# A minibinder against an Actinomycetota NUDIX protein

The target was a NUDIX domain-containing protein from Actinomycetota, possibly one domain of a longer chain.

Target sequence: MPTSSTCGAGCGNWDAESTEYPDPVPSPHFRAGVILVVARGDGAVMAFERSDVPGAWQLPQGGIDDGETVEEAAWRELREETGLGSDQVSLRSVSGHWTVYELPVEHRRPGRIGQAHRWCYFDVVDGTVAPQPDGVEFAAWAWTDIDELIQRVAPFRRPSYEEMLRGRR

Its site comprised an exposed strand edge at Trp98 and Val100, a neighbouring patch around Phe30 and Ala32, and flanking loops and helix. The 70-residue binder paired its fourth strand with that edge and laid its helix over the patch.

Starting binder: MKELNLKVKNIVMPDGVVDVILPDDEVTATVTYKGGLIIFVPEDENISKENVSIVLDKASEVRKEYLKSQ

Predicted starting complex, target first:
Amino acid sequence: MPTSSTCGAGCGNWDAESTEYPDPVPSPHFRAGVILVVARGDGAVMAFERSDVPGAWQLPQGGIDDGETVEEAAWRELREETGLGSDQVSLRSVSGHWTVYELPVEHRRPGRIGQAHRWCYFDVVDGTVAPQPDGVEFAAWAWTDIDELIQRVAPFRRPSYEEMLRGRR
Amino acid sequence: MKELNLKVKNIVMPDGVVDVILPDDEVTATVTYKGGLIIFVPEDENISKENVSIVLDKASEVRKEYLKSQ
Repeated sequence: MPTSSTCGAGCGNWDAESTEYPDPVPSPHFRAGVILVVARGDGAVMAFERSDVPGAWQLPQGGIDDGETVEEAAWRELREETGLGSDQVSLRSVSGHWTVYELPVEHRRPGRIGQAHRWCYFDVVDGTVAPQPDGVEFAAWAWTDIDELIQRVAPFRRPSYEEMLRGRR
Repeated sequence: MKELNLKVKNIVMPDGVVDVILPDDEVTATVTYKGGLIIFVPEDENISKENVSIVLDKASEVRKEYLKSQ
């Protein structure tokens, strides 16, 4: 994404890197993606602090690639963002619906207005599970209380987080 | 985007539900607006990422037109 270098997508899914490719199809105004909730037995969730905005936290998220199911995208993004795989977490459920938000102008890329996400809930197999962030996109991680995370995410994410983290099991 | 000729039905605004339908009146999705929360429920859970954007564009367009009329 625009932390200017997002691995995985035809160089950013995000054109995180200023690329001048022709658009064979207009870029989607709303990106379809997944958000990953990795929960510990006490209900804390694995959250990450952005490198580019100290104090701003979020859950891992990323776009769905061509031909992927939502579950496939969730596992791929989990591995890419946290290094975790199925020997460390189990997929408990996937939301039946999407949450959507429009991005503030300063966060928009050309042709992108907002994002729509399916929420994917994982449980760790035990309390010693820890991610291996690459240190570039995220500066830190923590097991985070849900109410605290909601206070620390960017305002445009907050209604979605409130709904999907407080309204679920 | 350009291949789906979407319409809307069952509009309840400003916080409410927009049914997005195909030309043959089959409901393809609902989009619910409640404060700053937007919930999107496509009938086809395997909706393509392109169609996610097409449906949301239509719902957003309708909502913008509704808000202008207030």

All structures and binding effects here were computed, not measured. Substituted residues belong to the binder and their contact partners to the target. The starting design served as the first lead.

## The strand edge and the Phe30 patch

Round 1 tried Thr30→Val + Val41→Tyr + Ser60→Arg. Binder Thr30 had no stable contact, while Val41 grazed target His97 and Ser60 grazed Glu102. Carrying these substitutions, the binder was predicted to be much weaker than the current lead. No reliable binding mode emerged, so the contacts could not show which change was responsible.

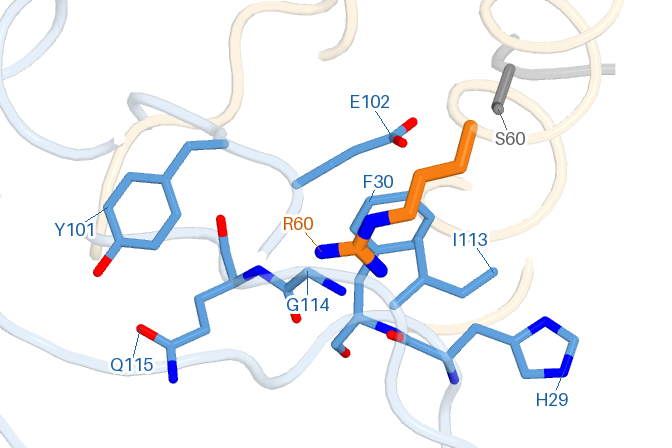
Ser60→Arg overlaid on the earlier pose near target Phe30, Glu102 and Ile113, with the old side chain gray, the new one orange and target residues blue. In every panel, a dashed line is a polar contact in that particular model; the discussion ignores those that don't recur across predictions.

Round 2 combined Leu37→Asp + Phe40→Ile + Ser53→Gln. Leu37 had rested on target Pro159 and Glu163, Phe40 had paired with the Trp98 backbone and packed against that residue, and Ser53 had hydrogen-bonded to the His29 and Phe30 backbone. The set severely impaired predicted binding. The complex could not be modelled with confidence; an aspartate beside Glu163 may have added repulsion.

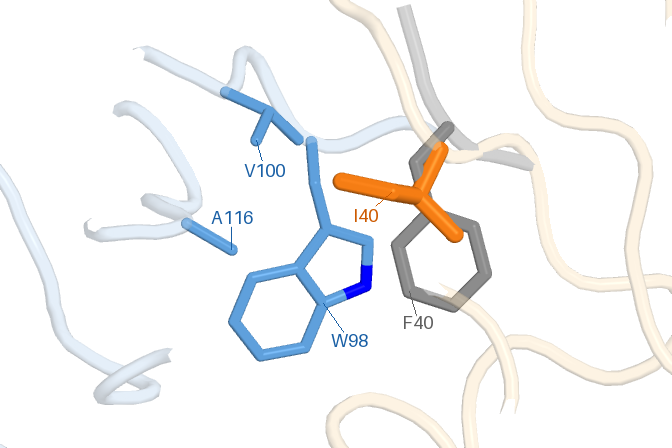
Phe40→Ile overlaid on the earlier pose, with target Trp98, Val100 and Ala116.

Round 3 tested Ile38→Met + Ile39→Met + Leu56→Arg. Ile38 had paired with the target Val100 backbone, Ile39 lay against His97, and Leu56 covered Phe30 and Val100. In the model, this variant engaged the target far less strongly than the current lead. Its placement was uncertain, but burying a charge against two nonpolar residues was a plausible cost.

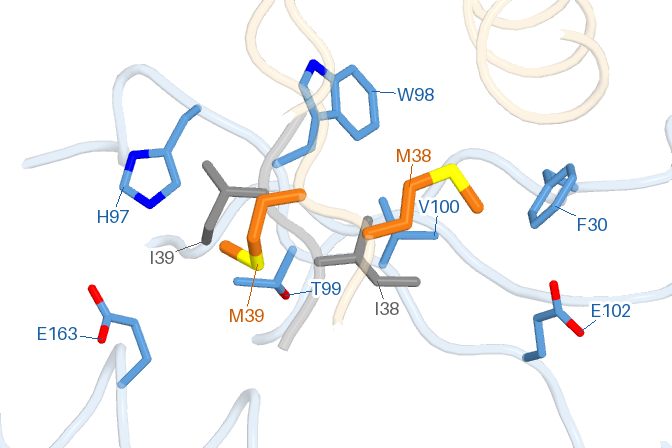
Ile38→Met + Ile39→Met overlaid on the earlier pose, along target His97 to Val100.

Round 4 made Lys49→Gln + Glu50→Tyr + Asp57→His. Lys49 had formed a salt bridge with target Asp66 and a hydrogen bond to the Ile64 backbone. Glu50 sat near the like-charged Asp66, and Asp57 hydrogen-bonded to His29. The substitutions left a much weaker predicted binder, with no dependable pose. Losing the salt bridge may have outweighed any relief of repulsion.

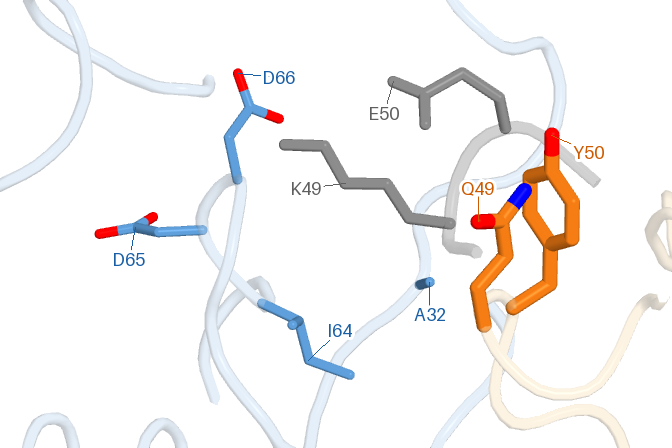
Lys49→Gln + Glu50→Tyr overlaid on the earlier pose, beside target Ile64, Asp65 and Asp66.

Round 5 introduced Ile39→Gly + Phe40→Ile + Val52→Leu. The old residues had touched target His97, Trp98, and both Ala32 and Trp98, respectively. Computed binding was far lower. Ile40 kept the backbone pairing and Leu52 still met Trp98, but Gly39 made little contact, and binder Ser53 and Asp57 no longer packed against target Phe30. Glycine, a poor strand former, may have loosened the paired edge.

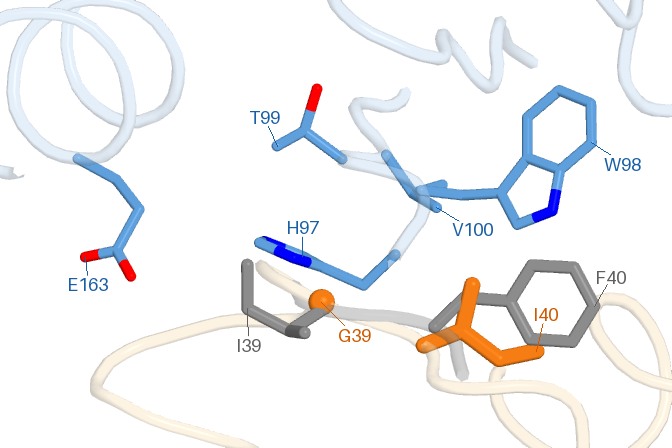
Ile39→Gly + Phe40→Ile, with target His97, Trp98 and Val100.

Round 6 tried Met1→Ser + Phe40→Ala + Pro42→Tyr. Met1 had only brushed target His29, whereas Phe40 and Pro42 both lay against Trp98. With these changes, the binder was expected to be far weaker than the current lead. It took a different pose, with Ala40 skimming target Ser27 to His29 and neither Ser1 nor Tyr42 holding a contact. Too little packing probably remained to anchor the strand at Trp98.

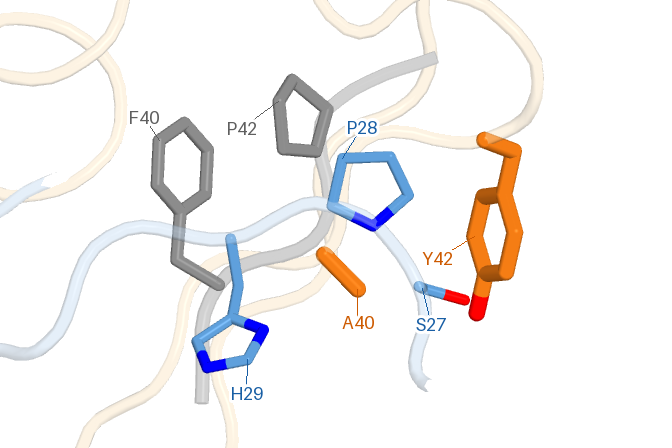
Phe40→Ala + Pro42→Tyr, with the old binder overlaid on the new pose near target Ser27, Pro28 and His29.

## The rim at target Glu102 and Pro159

Round 7 combined Pro23→Lys + Ile39→Thr + Ser60→Arg. Pro23 had no lasting contact, Ile39 rested on target His97, and Ser60 just reached Glu102. The combination improved predicted binding and became the current lead.

The pose shifted. Arg60 formed a salt bridge with target Glu102 and packed against Trp14, Phe30 and Ile113, despite the like charge of nearby Arg108. Thr39 kept His97, Lys23 made no steady contact, and binder Tyr33 gained target Gly12 and Trp14. The salt bridge was a likely contributor, although the same arginine had not rescued round 1.

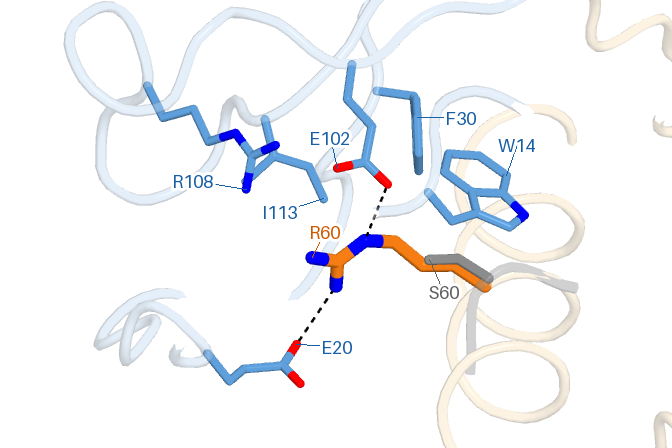
Ser60→Arg, with the old binder overlaid on the new pose among target Trp14, Phe30, Glu102, Arg108 and Ile113.

Round 8 tested Leu37→Ala + Val52→Ala + Tyr66→Glu. Leu37 had covered target Pro159 and Glu163, Val52 had met Ala32 and Trp98, and binder Tyr66 had no regular partner. The variant was modelled as engaging the target much less strongly than the current lead. In a different pose, neither alanine held a contact and Glu66 grazed target Ser27. Trimming two nonpolar anchors at once probably removed too much packing.

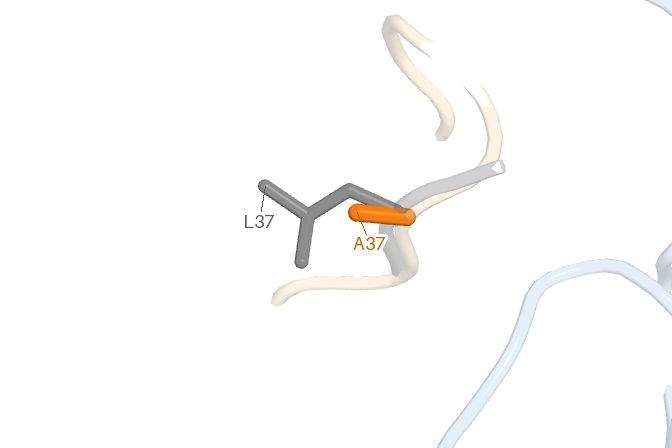
Leu37→Ala, with the old binder overlaid on the new pose and no target residue close enough to draw.

Round 9 made Leu37→Phe + Ile47→Leu + Gln70→Glu. Leu37 had lain on target Pro159 and Glu163, Ile47 on Trp98, and Gln70 had brushed Ser4. This left a far weaker binder by prediction. Phe37 met Thr99, Ser160 and Glu163 but not Pro159. Leu47 and Glu70 had no stable partners, and binder Val52 lost target Ala32. Packing seemed to have thinned at both ends of the strand.

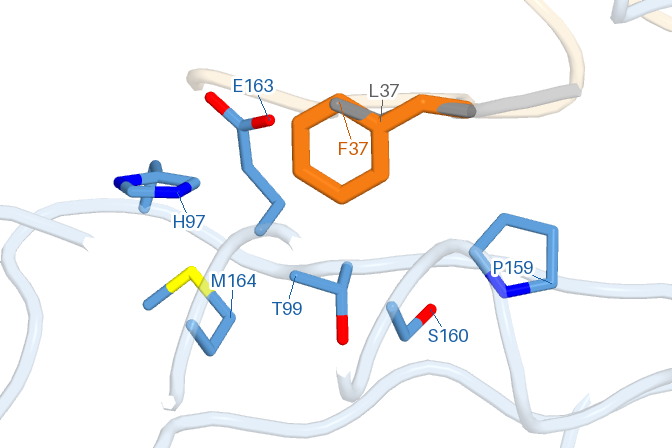
Leu37→Phe among target Thr99, Pro159, Ser160 and Glu163.

## The helix face and the amino terminus

Round 10 introduced Glu3→Lys + Val52→Leu + Arg63→Tyr. Glu3 had no steady partner, Val52 touched target Ala32 and Trp98, and Arg63 rested on Trp14. Predicted binding was higher, and this variant became the current lead.

In a different pose, Lys3 formed a salt bridge with target Glu20, Leu52 added Ala116 to the valine's two partners, and Tyr63 held no contact. Better charge matching and fuller packing could both have helped. Neither was isolated, and Leu52 had also appeared in the much weaker round 5 variant.

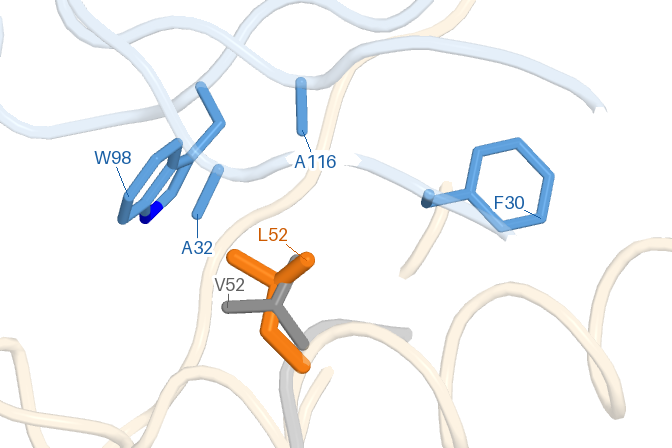
Val52→Leu, with the old binder overlaid on the new pose beside target Phe30, Ala32, Trp98 and Ala116.

Round 11 tried Lys3→Arg + Leu56→Phe + Val62→Thr. Lys3 had paired with target Glu20, Leu56 covered Phe30 and Val100, and Val62 had no consistent contact. Carrying these, the binder was predicted to be much weaker than the current lead. Arg3 and Phe56 kept the same partners and Thr62 brushed Trp14 and Ala16, but binder Leu52 lost Ala32 and Met1 lost Pro24. The larger ring may have unseated the helix, though the contacts explained little of so large a drop.

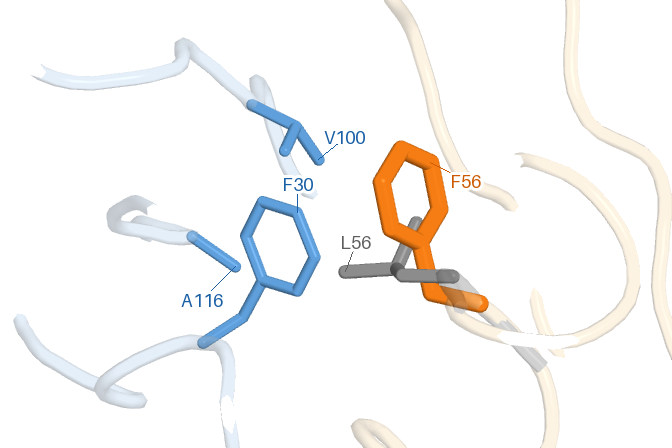
Leu56→Phe against target Phe30, Val100 and Ala116.

Round 12 combined Met1→Ile + Leu37→Tyr + Phe40→Thr. Met1 had touched target Pro24, Leu37 lay on Pro159 and Glu163, and Phe40 paired with Trp98. Together they sharply impaired computed binding. The pose shifted: Ile1 lost contact, Tyr37 met Tyr101 and Pro159, and Thr40 only skimmed Trp98 and Val100, without the backbone hydrogen bond. The bridge from binder Lys3 to Glu20 also vanished. A small polar residue at 40 probably supported the strand pairing poorly.

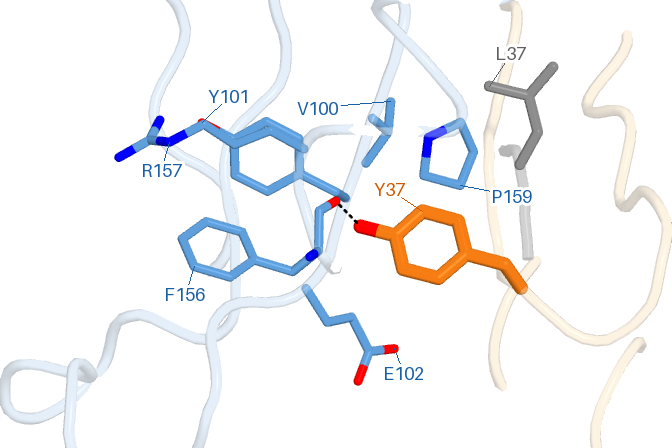
Leu37→Tyr, with the old binder overlaid on the new pose near target Tyr101, Phe156 and Pro159.

Round 13 tested Thr39→Pro + Asp57→Tyr + Glu61→Lys. Thr39 had rested on target His97, Asp57 hydrogen-bonded to His29, and Glu61 had no stable partner. The variant was predicted to engage the target far less strongly than the current lead, and could not be placed reliably. Proline lacks a backbone NH and may have distorted the strand, while tyrosine may have disrupted the His29 bond.

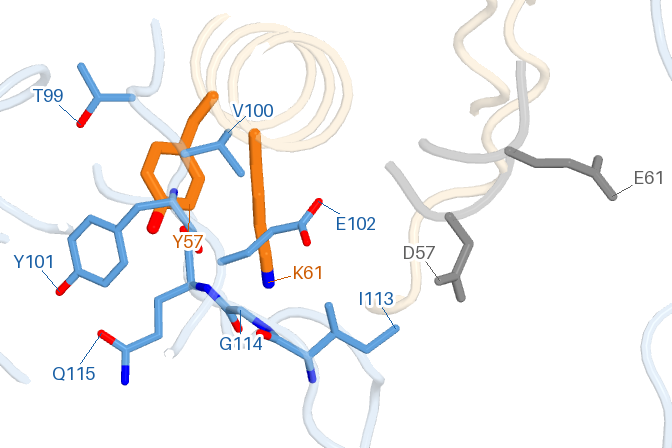
Asp57→Tyr + Glu61→Lys overlaid on the earlier pose, with target Val100, Glu102 and Ile113.

## Charged anchors and the Trp98 pocket

Round 14 made Val12→His + Thr39→Phe + Arg60→Tyr. Val12 had grazed target Cys7, Gly8 and Gly10, Thr39 touched His97, and Arg60 formed the Glu102 salt bridge. The changes left a much weaker binder in the model. In a shifted pose, His12 held no contact, Phe39 spread over His97, Thr99 and Glu163, and Tyr60 packed against Phe30, Glu102 and Ile113. Binder Lys49 also stopped packing against Ala32 and Asp66. Added aromatic surface apparently could not make up for these losses and the missing charge at 60.

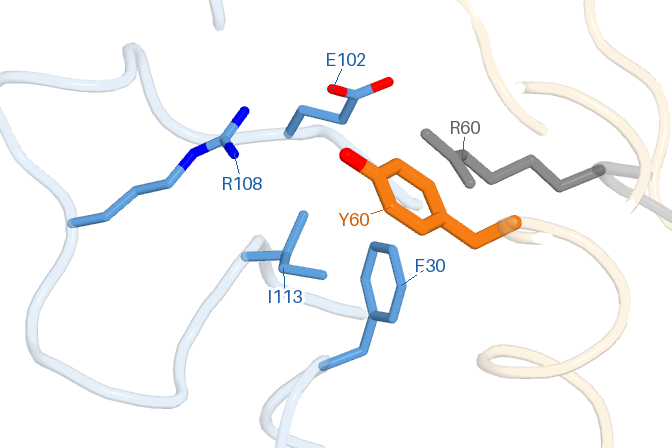
Arg60→Tyr among target Phe30, Glu102, Arg108 and Ile113.

Round 15 introduced Val8→Leu + Lys49→Leu + Leu52→Tyr. Val8 had brushed target Trp14 to Ala16, Lys49 bonded to Ile64 and Asp66, and Leu52 sat among Ala32, Trp98 and Ala116. Predicted binding was far lower, and no trustworthy pose emerged. Leucine could not reproduce the lysine's polar bonds, and tyrosine was possibly too large for the pocket.

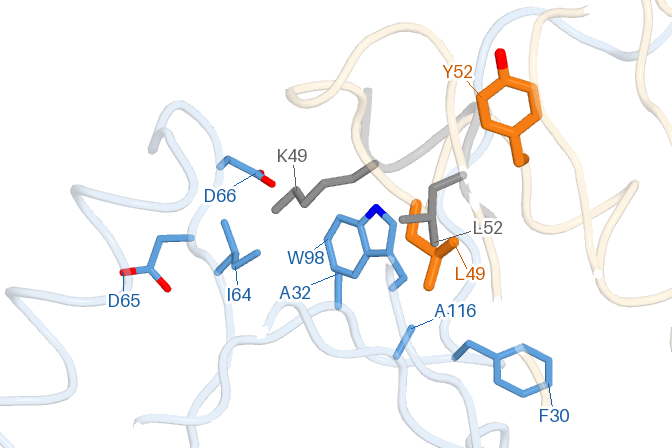
Lys49→Leu + Leu52→Tyr, with target Ala32, Ile64, Asp66, Trp98 and Ala116.

Round 16 tried Ile11→Val + Ser53→Ala + Arg60→Lys. Ile11 had no regular contact, Ser53 hydrogen-bonded to the target His29 and Phe30 backbone, and Arg60 paired with Glu102. With these substitutions, the binder was predicted to be about as strong as the current lead, which was retained. Lys60 kept the salt bridge and Ile113 packing, suggesting that either long cation served. Val11 grazed target Gly10. Ala53 gave up the hydrogen bonds and binder Lys3 lost Glu20, so neither interaction appeared essential.

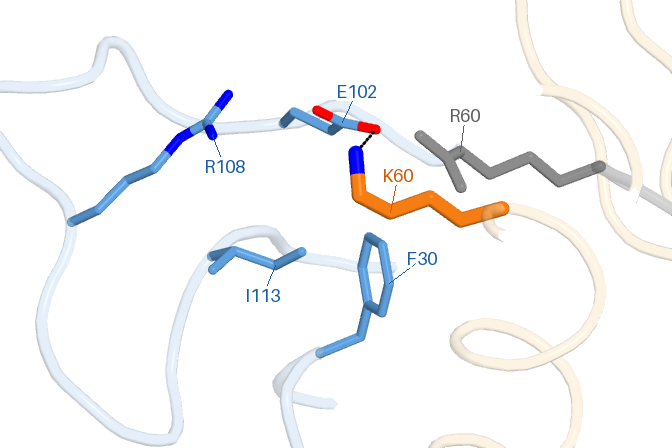
Arg60→Lys beside target Glu102, Arg108 and Ile113.

Round 17 combined Leu37→Arg + Arg60→Glu + Glu65→His. Leu37 had covered target Pro159 and Glu163, Arg60 bridged to Glu102, and binder Glu65 had no steady partner. The set greatly impaired predicted binding, leaving the pose unresolved. Glu60 would have faced Glu102 with a like charge, and arginine may have suited the nonpolar Pro159 ring poorly.

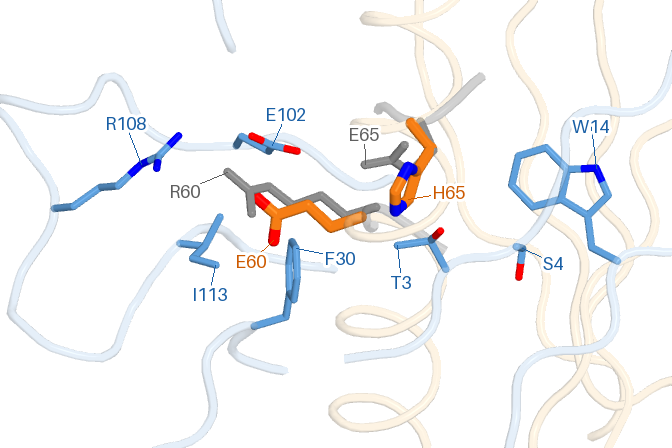
Arg60→Glu + Glu65→His overlaid on the earlier pose, with target Trp14, Glu102 and Arg108.

Round 18 tested Val8→Thr + Phe40→Leu + Leu52→Ile. Val8 had skimmed target Trp14 to Ala16, Phe40 paired with Trp98, and Leu52 touched Ala32, Trp98 and Ala116. In the model, this variant engaged the target about as strongly as the current lead, which stayed in place. The pose shifted and Thr8 held no contact. Leu40 preserved both pairing and packing at Trp98, while Ile52 kept only Trp98. Binder Met1 and Lys3 lost their partners. Covering Trp98 seemed to matter more than having an aromatic ring at 40.

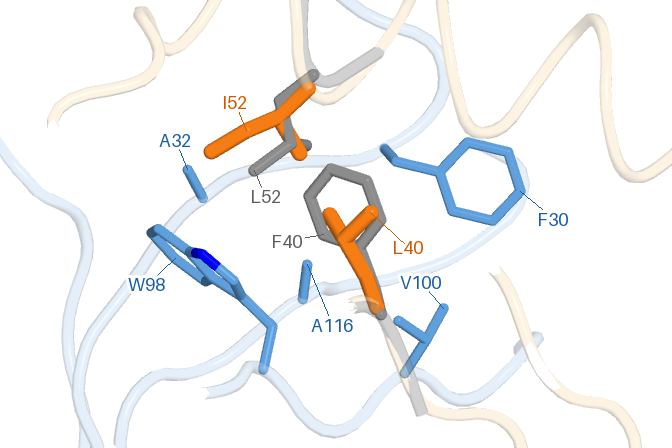
Phe40→Leu + Leu52→Ile around target Phe30, Ala32, Trp98 and Val100.

## The interface as a whole

The best design was the round 10 variant, carrying Glu3→Lys + Pro23→Lys + Ile39→Thr + Val52→Leu + Ser60→Arg + Arg63→Tyr. It was predicted to bind far better than the starting design, with a confidently modelled interface.

Final binder: MKKLNLKVKNIVMPDGVVDVILKDDEVTATVTYKGGLITFVPEDENISKENLSIVLDKAREVYKEYLKSQ

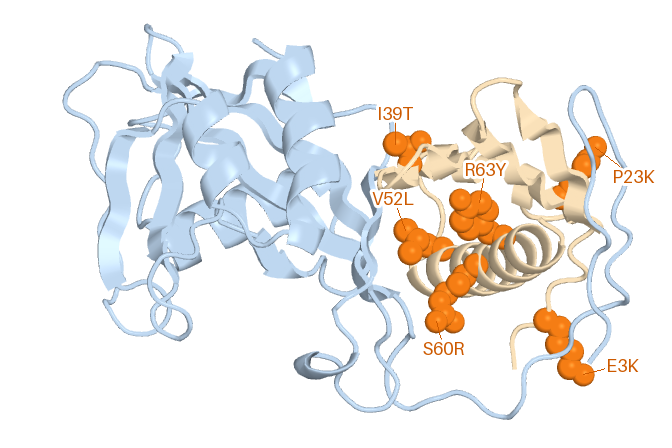
The whole final complex, with the target pale blue, the binder pale orange and side chains that differ from the start as orange spheres.

Because substitutions always came in groups, preferences at single positions remained inferences. The predictions favored a binder strand paired with target Val100 and Trp98 through Ile38 and a large nonpolar residue at 40, either phenylalanine or leucine. Between them, threonine or isoleucine at 39 suited target His97. Leucine was favored at 37, against Pro159 and Glu163; all five replacements occurred in much weaker variants.

On the binder helix, the predictions favored leucine or isoleucine at 52 against target Trp98, and leucine at 56 over Phe30 and Val100. Around that core they favored Lys49 for target Asp66 and Ile64, Asp57 for His29, and arginine or lysine at 60 for Glu102. Serine or alanine was tolerated at 53, and the bridge from binder Lys3 to target Glu20 appeared optional.

They argued against glycine or proline at binder position 39, small residues at 40, aromatic bulk at 52 or 56, charges buried in the nonpolar core, and removing or reversing the positive charges at 49 and 60.